The starting design is a 67-residue minibinder with two helices that lie against its target, a DUF6036 domain-containing protein. Every structure and effect on binding described here comes from computational prediction, not experiment.

Target sequence: MGNVFNDDFRDFIRALNNHNVEYILVGGYAVILHGYRRVTGDMDIWVNRTKENYYKLARAFHEFRLPLFDMTEEKFLDVNSADVFSYGRPPVSIDIITELKGVEFNYAFSQAQLFEEEGLKIRFIHLNNLIEAKKAAGRHKDLDDIEKLTSDE

Starting binder: MLDKYTLEELEIDLKFLAEDLENYREWAEEAIEKGDTKAAEYYLQAYENALREYRRRLEEYKRKKAQ

Structure prediction before any mutation:
Amino acid sequence: MGNVFNDDFRDFIRALNNHNVEYILVGGYAVILHGYRRVTGDMDIWVNRTKENYYKLARAFHEFRLPLFDMTEEKFLDVNSADVFSYGRPPVSIDIITELKGVEFNYAFSQAQLFEEEGLKIRFIHLNNLIEAKKAAGRHKDLDDIEKLTSDE
Amino acid sequence: MLDKYTLEELEIDLKFLAEDLENYREWAEEAIEKGDTKAAEYYLQAYENALREYRRRLEEYKRKKAQ
């Protein structure tokens, strides 16, 4: 199997790692890393919603030369605002997620697994936490993913 | 929500926004020199957004300072 991520996505993850951003890769790429093939164009990055982590994330954005746009400290920390900040155009985008329904960040972070590609370590959500998040979301595609991820091995 | 920020929190935010403004201006200038008009427009839009946010925080900072 060839590489899972393109160069831009790997460069973004490298920037996150270089600045010690607390993040977990989730969503479609996490499903792929758990061994289930599907089409995905978005990289979904769940980040710890703290002031310290915001500035680490902002430094990573500067390294990657990605403008913050609407993701201000105020909006990032505001539990009543949007919980996703999107960068790029479909079908290729980076989504910064500040909350996953049904799963606590610090617990999921402690359970996260490592994937390695091109010498780069990528932190991604543990299977159990991925399933819990998809159950809480309850969308048709999430239920399809759950069925596939929980198939008898 | 800015009204709940302390003067120190606003100062930190203003400092980071000032760095954003400098970076976006420089990246836009680089794009213009290369003739990459799409990238130039992208970074100029980012600059305009950061300037708007800077003004909002500066206005709140001045308001709290006057108390």

The binder's Tyr24, Tyr42, Tyr43 and Ala46 gather around a target loop carrying Pro67 and Phe69. Nearby, its Trp27 rests against the target's His62 and Arg65, while its Phe16 meets Tyr55 and Arg59 on a target helix. The binder's N-terminus, Arg56 and Arg57 converge on the target's Glu74. Each mutant below is compared with the parent, meaning the best design so far.

## Mutant 1: positions 46 and 57

What do Ala46→Arg and Arg57→Glu do together in the binder's second helix?

Result: Predicted binding is greatly reduced, and the mutant has no reliable placement on the target. In the parent, Ala46 fits against the target's Pro67 and Phe69, and Arg57 forms a salt bridge with Glu74. A long, charged arginine may crowd the first site, and glutamate could repel Glu74 at the second. Either might explain the loss.

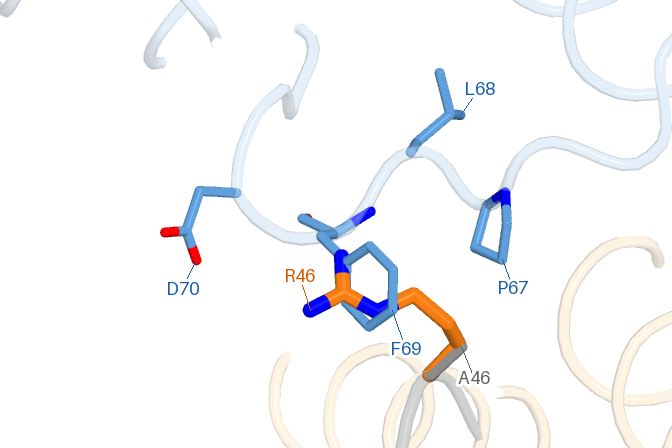
Ala46→Arg overlaid on the parent's pose near target Pro67, Leu68, Phe69 and Asp70, with the old side chain gray, the new one orange and target residues blue. Throughout, dashed lines are the polar contacts of just the one model drawn; the text goes by what most predictions agree on, which may be fewer bonds.

## Mutant 2: position 24

How does Tyr24→Glu, in the first helix, affect binding?

Result: This mutation is expected to hurt badly, leaving the binding mode uncertain. Tyr24 lays its ring against the target's Pro67 and hydrogen-bonds to the backbone of Leu68. Glutamate probably cannot replace either role, and it brings a charge to a largely nonpolar patch.

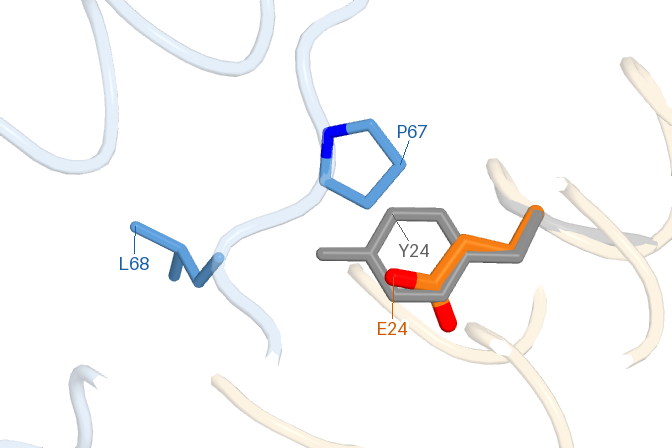
Tyr24→Glu overlaid on the parent's pose beside target Pro67 and Leu68.

## Mutant 3: position 46

What happens with Ala46→Tyr alone?

Result: It is predicted to diminish binding sharply, and no convincing complex emerges. An aromatic ring can be a good partner for proline and phenylalanine, but alanine's methyl group already touches the target's Pro67 and Phe69. There is probably too little room for a ring.

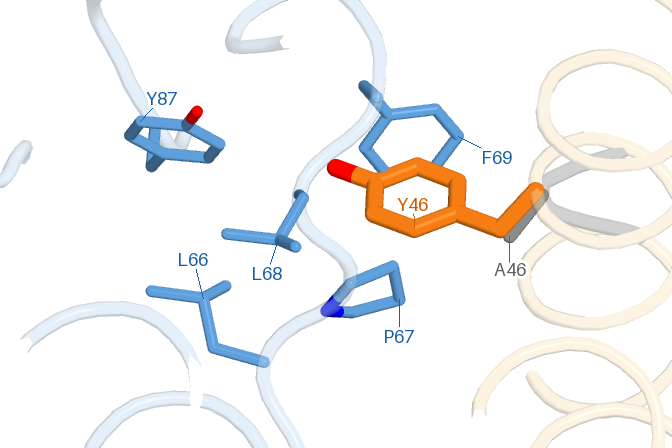
Ala46→Tyr overlaid on the parent's pose near target Leu66, Pro67, Leu68, Phe69 and Tyr87.

## Mutant 4: positions 27 and 57

How does the binder respond to Trp27→Tyr with Arg57→Tyr?

Result: The pair is expected to reduce affinity severely, with no dependable pose to inspect. Tyrosine offers less ring surface than Trp27 presents to the target's His62 and Arg65. At position 57 it lacks the charge needed for a salt bridge to Glu74. The two effects cannot be separated.

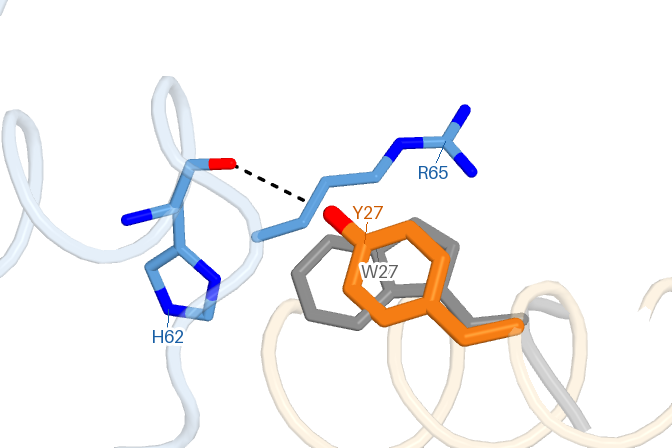
Trp27→Tyr beside target His62 and Arg65.

## Mutant 5: positions 42 and 46

What comes of combining Tyr42→Phe and Ala46→Leu?

Result: Predicted binding falls steeply, and the binder's position becomes unclear. Both original residues touch the target's Pro67 and Phe69. Phenylalanine keeps the ring at 42, whereas leucine adds bulk at 46. Crowding would fit the other Ala46 mutants, though the missing hydroxyl could also matter.

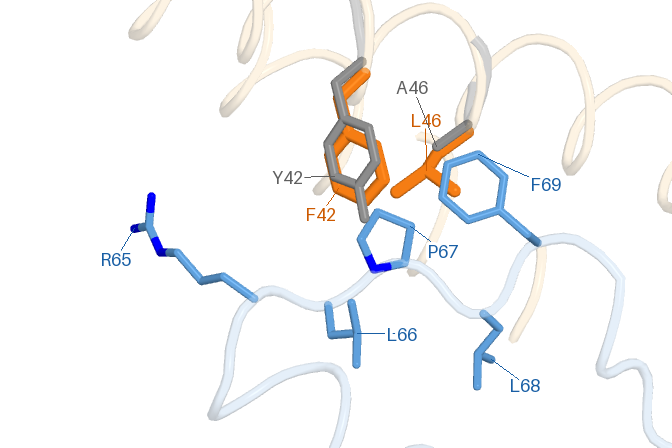
Tyr42→Phe and Ala46→Leu overlaid on the parent's pose along target residues Arg65 to Phe69.

## Mutant 6: positions 16 and 43

Phe16→Tyr adds a hydroxyl and Tyr43→Phe removes one, so what is the net effect?

Result: These mutations are expected to hurt considerably, and the mutant cannot be placed with confidence. In the parent, Phe16 lies against the target's Tyr55 and Arg59, and Tyr43 against Pro67. Both rings are kept, so those contacts do not readily explain the drop.

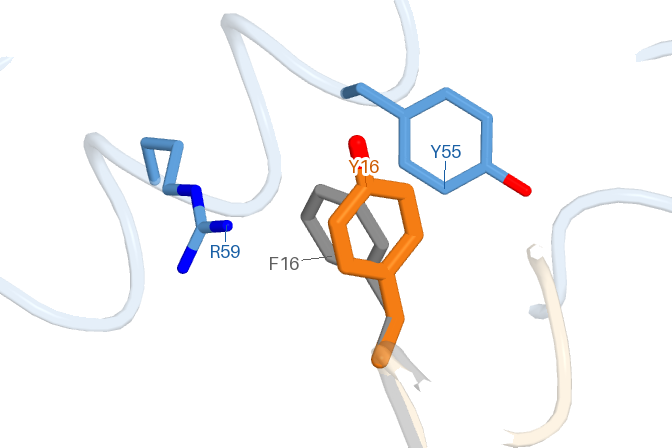
Phe16→Tyr overlaid on the parent's pose beside target Tyr55 and Arg59.

## Mutant 7: positions 9 and 16

What follows from Glu9→Thr and Phe16→Val in the first helix?

Result: Predicted binding is much reduced, without a trustworthy model of the complex. Threonine cannot make Glu9's salt bridge to the target's Lys51, and valine has less reach than Phe16 toward Tyr55 and Arg59. Both new residues also branch close to the backbone, which tends to destabilize helices.

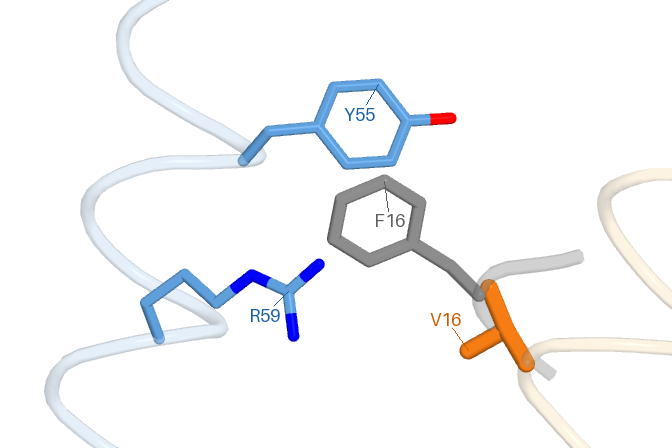
Phe16→Val beside target Tyr55 and Arg59.

## Mutant 8: positions 5 and 24

How do Tyr5→Phe and Tyr24→Thr fare together?

Result: They are predicted to diminish binding greatly, and the pose is unresolved. Tyr5, in the N-terminal loop, touches the target's Glu74 and hydrogen-bonds to its backbone, a bond phenylalanine's side chain cannot make. Threonine keeps a hydroxyl at 24 but is probably too short to cover Pro67 or reach Leu68.

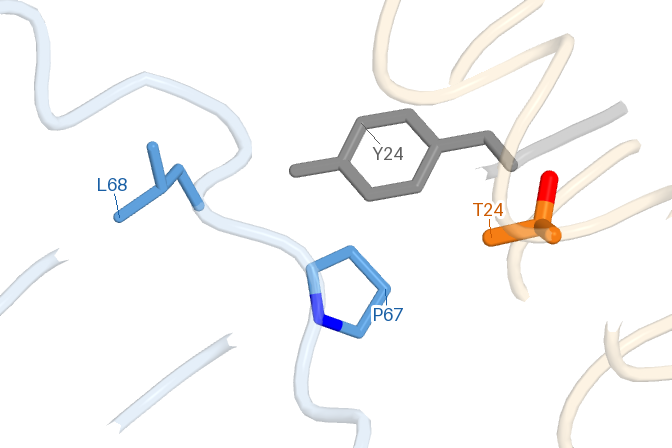
Tyr24→Thr beside target Pro67 and Leu68.

## Mutant 9: positions 43 and 53

What is the effect of Tyr43→Trp plus Glu53→Pro in the second helix?

Result: A large loss of affinity is expected, and the binder finds no well-defined position. Tryptophan may be too big for Tyr43's spot against the target's Pro67. Glu53 touches the target's Thr72, and proline, lacking a backbone NH, could disrupt the helix there.

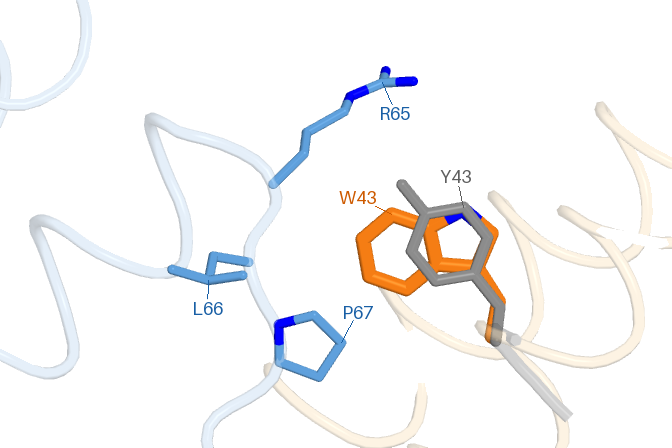
Tyr43→Trp beside target Arg65, Leu66 and Pro67.

## Mutant 10: position 20

What does Asp20→Asn do in the first helix?

Result: This mutation is expected to enhance affinity, and the mutant becomes the parent. Asp20 only grazes the target's Leu68, whereas Asn20 hydrogen-bonds to His62. The neutral amide keeps nearly the same shape and may be easier to bury beside leucine than a charge. The gain comes even though the binder's Ile12 loses contact with Tyr55.

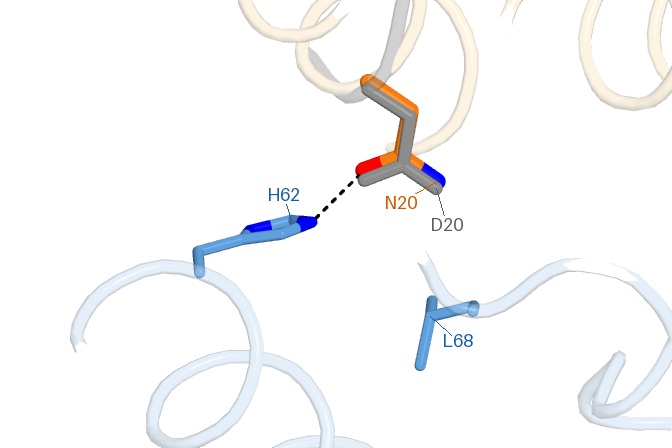
Asp20→Asn beside target His62 and Leu68.

## Mutant 11: positions 1 and 27

With Asn20 in place, what do Met1→Tyr and Trp27→Tyr do?

Result: Predicted binding is heavily reduced, and the model no longer settles on a credible pose. Met1 touches the target's Glu74 and makes a backbone hydrogen bond with it, while Trp27 covers His62 and Arg65. The smaller ring at 27 is a suspect shared with mutant 4, but it again has company.

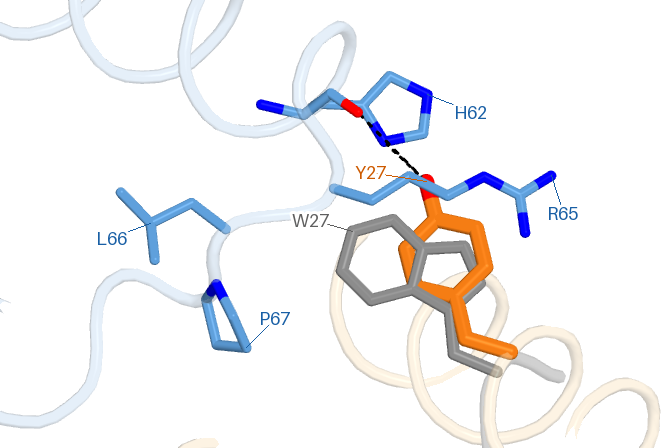
Trp27→Tyr beside target His62, Arg65, Leu66 and Pro67.

## Mutant 12: positions 45 and 49

How do Gln45→Arg and Asn49→Val change the second helix's fit?

Result: Predicted binding is improved, and both mutations join Asn20 in the new parent. Gln45 has drifted to a faint contact with the target's Phe69, whereas Arg45 lies against the ring. Val49 keeps Asn49's contact with Phe69 but gives up a hydrogen bond to Asp70. Arginine's long chain and valine's methyl groups may cover this ring better, though neither earns the credit alone.

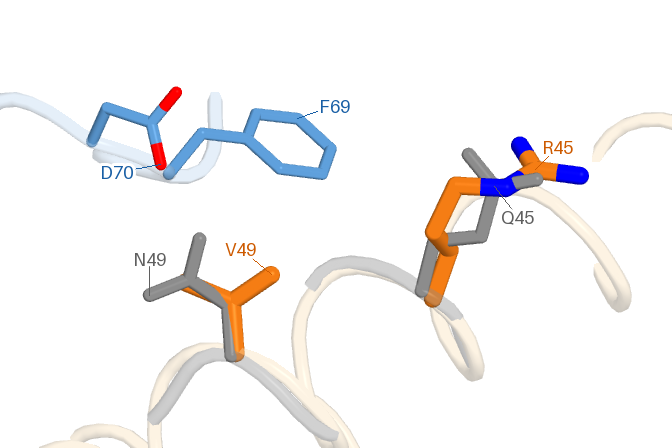
Gln45→Arg and Asn49→Val beside target Phe69 and Asp70.

## Mutant 13: position 24

What happens when Tyr24→Leu puts an aliphatic side chain here?

Result: It is expected to hurt, so the parent keeps tyrosine. Leucine still touches the target's Pro67 but loses the hydrogen bond to Leu68's backbone. The binder's Phe16 also slips away from the target's Tyr54. Nonpolar contact appears to do only part of Tyr24's job.

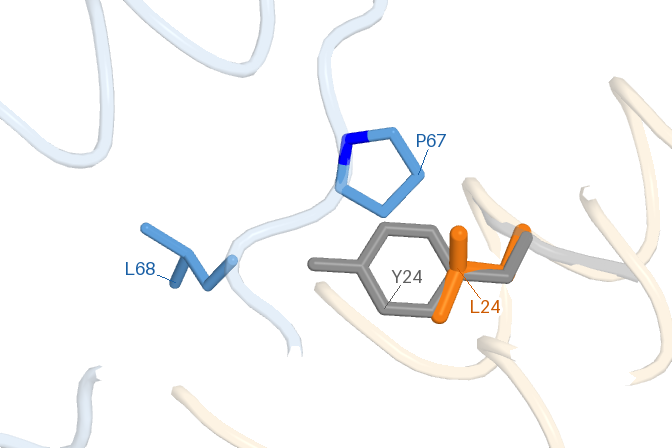
Tyr24→Leu beside target Pro67 and Leu68.

## Mutant 14: positions 16 and 23

What do Phe16→Tyr and Asn23→Lys do to the first helix's contacts?

Result: Together they are predicted to diminish binding substantially. In the current parent, Phe16 nestles among the target's Tyr54, Tyr55, Ala58 and Leu68, and Tyr16 keeps these neighbors except Tyr54. Asn23 touches and hydrogen-bonds to His62, while Lys23 makes no lasting contact. Either a hydroxyl in a hydrophobic pocket or the lost bond could be responsible.

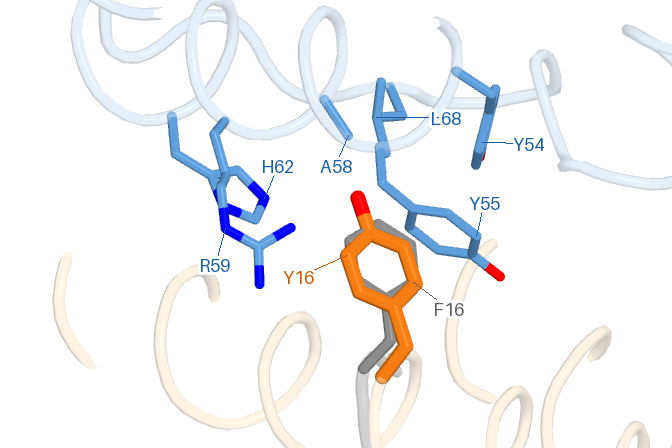
Phe16→Tyr among target Tyr54, Tyr55, Ala58, Arg59, His62 and Leu68.

## Mutant 15: positions 24 and 27

How does Tyr24→Thr behave alongside Trp27→Tyr?

Result: The combination is expected to reduce affinity sharply. Thr24 only brushes the target's Pro67 and loses the bond to Leu68. Tyr27 keeps His62 and Arg65, adding a hydrogen bond to His62 and contact with Pro67.

Elsewhere, the binder's Asn20 meets Leu68, Val49 meets Asp70 and Glu53 forms a salt bridge with Lys75, while Asp13 loses a hydrogen bond to Tyr55. The new contacts apparently cannot make up for what is lost.

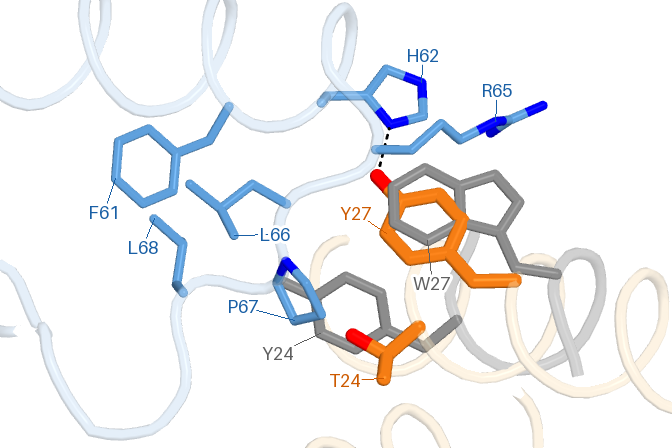
Tyr24→Thr and Trp27→Tyr near target Phe61, His62, Arg65, Leu66, Pro67 and Leu68.

## Mutant 16: positions 1 and 13

What is the outcome of Met1→Ser with Asp13→Leu?

Result: The pair is predicted to boost binding, and both mutations are kept. Ser1 gives up Met1's contacts with the target's Glu74 and Asp78, while the binder's Lys4 now reaches Glu74. Asp13 hydrogen-bonds to the target's Tyr55 but sits near the like-charged Glu73, and Leu13 touches both only lightly. Relief of that repulsion may outweigh the lost bond, though the N-terminal change could also contribute.

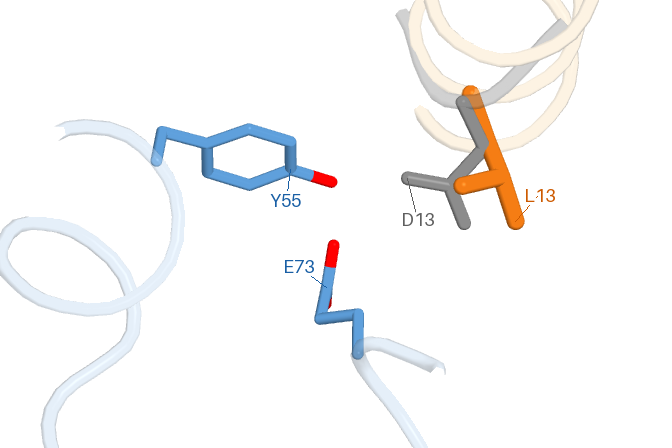
Asp13→Leu beside target Tyr55 and Glu73.

## What this target wants

Mutant 16 is the best design overall, carrying Met1→Ser, Asp13→Leu, Asp20→Asn, Gln45→Arg and Asn49→Val. Its predicted binding is greatly improved over the start, and its interface is modelled with confidence.

Final binder: SLDKYTLEELEILLKFLAENLENYREWAEEAIEKGDTKAAEYYLRAYEVALREYRRRLEEYKRKKAQ

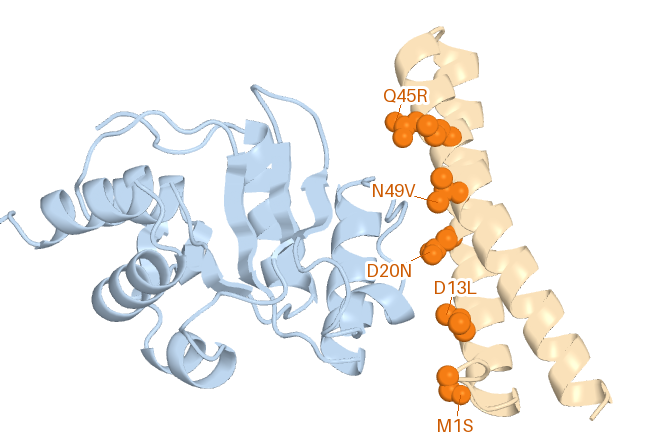
The final complex, with the target pale blue, the binder pale orange and side chains that differ from the start as orange spheres.

The predictions favor close cover of the target's Pro67 and Phe69. Single mutations give the clearest guidance: binder position 24 prefers tyrosine, which supplies both a ring and a hydrogen bond, and position 46 prefers alanine to a bulky ring. Tyr42 and Tyr43 complete this cluster, with Arg45 and Val49 favored as a pair against Phe69.

Along the target's helix, the predictions favor retaining Phe16 in its hydrophobic pocket, Asn23 at His62, and Trp27 against His62 and Arg65, although these were only ever changed alongside other residues. Salt bridges from the binder's Glu30 to Arg65, and from Arg56 and Arg57 to Glu74, persist in the final design.

Neutral residues are favored over aspartate at position 20 and, less certainly, at 13. Asn20's bond to His62 is not among the final contacts, so shedding the charge may matter more than that bond. The changes to avoid, by these predictions, are added bulk at 46, loss of tyrosine at 24 and, more tentatively, acidic side chains facing the target's Glu73 and Glu74 or proline within a helix.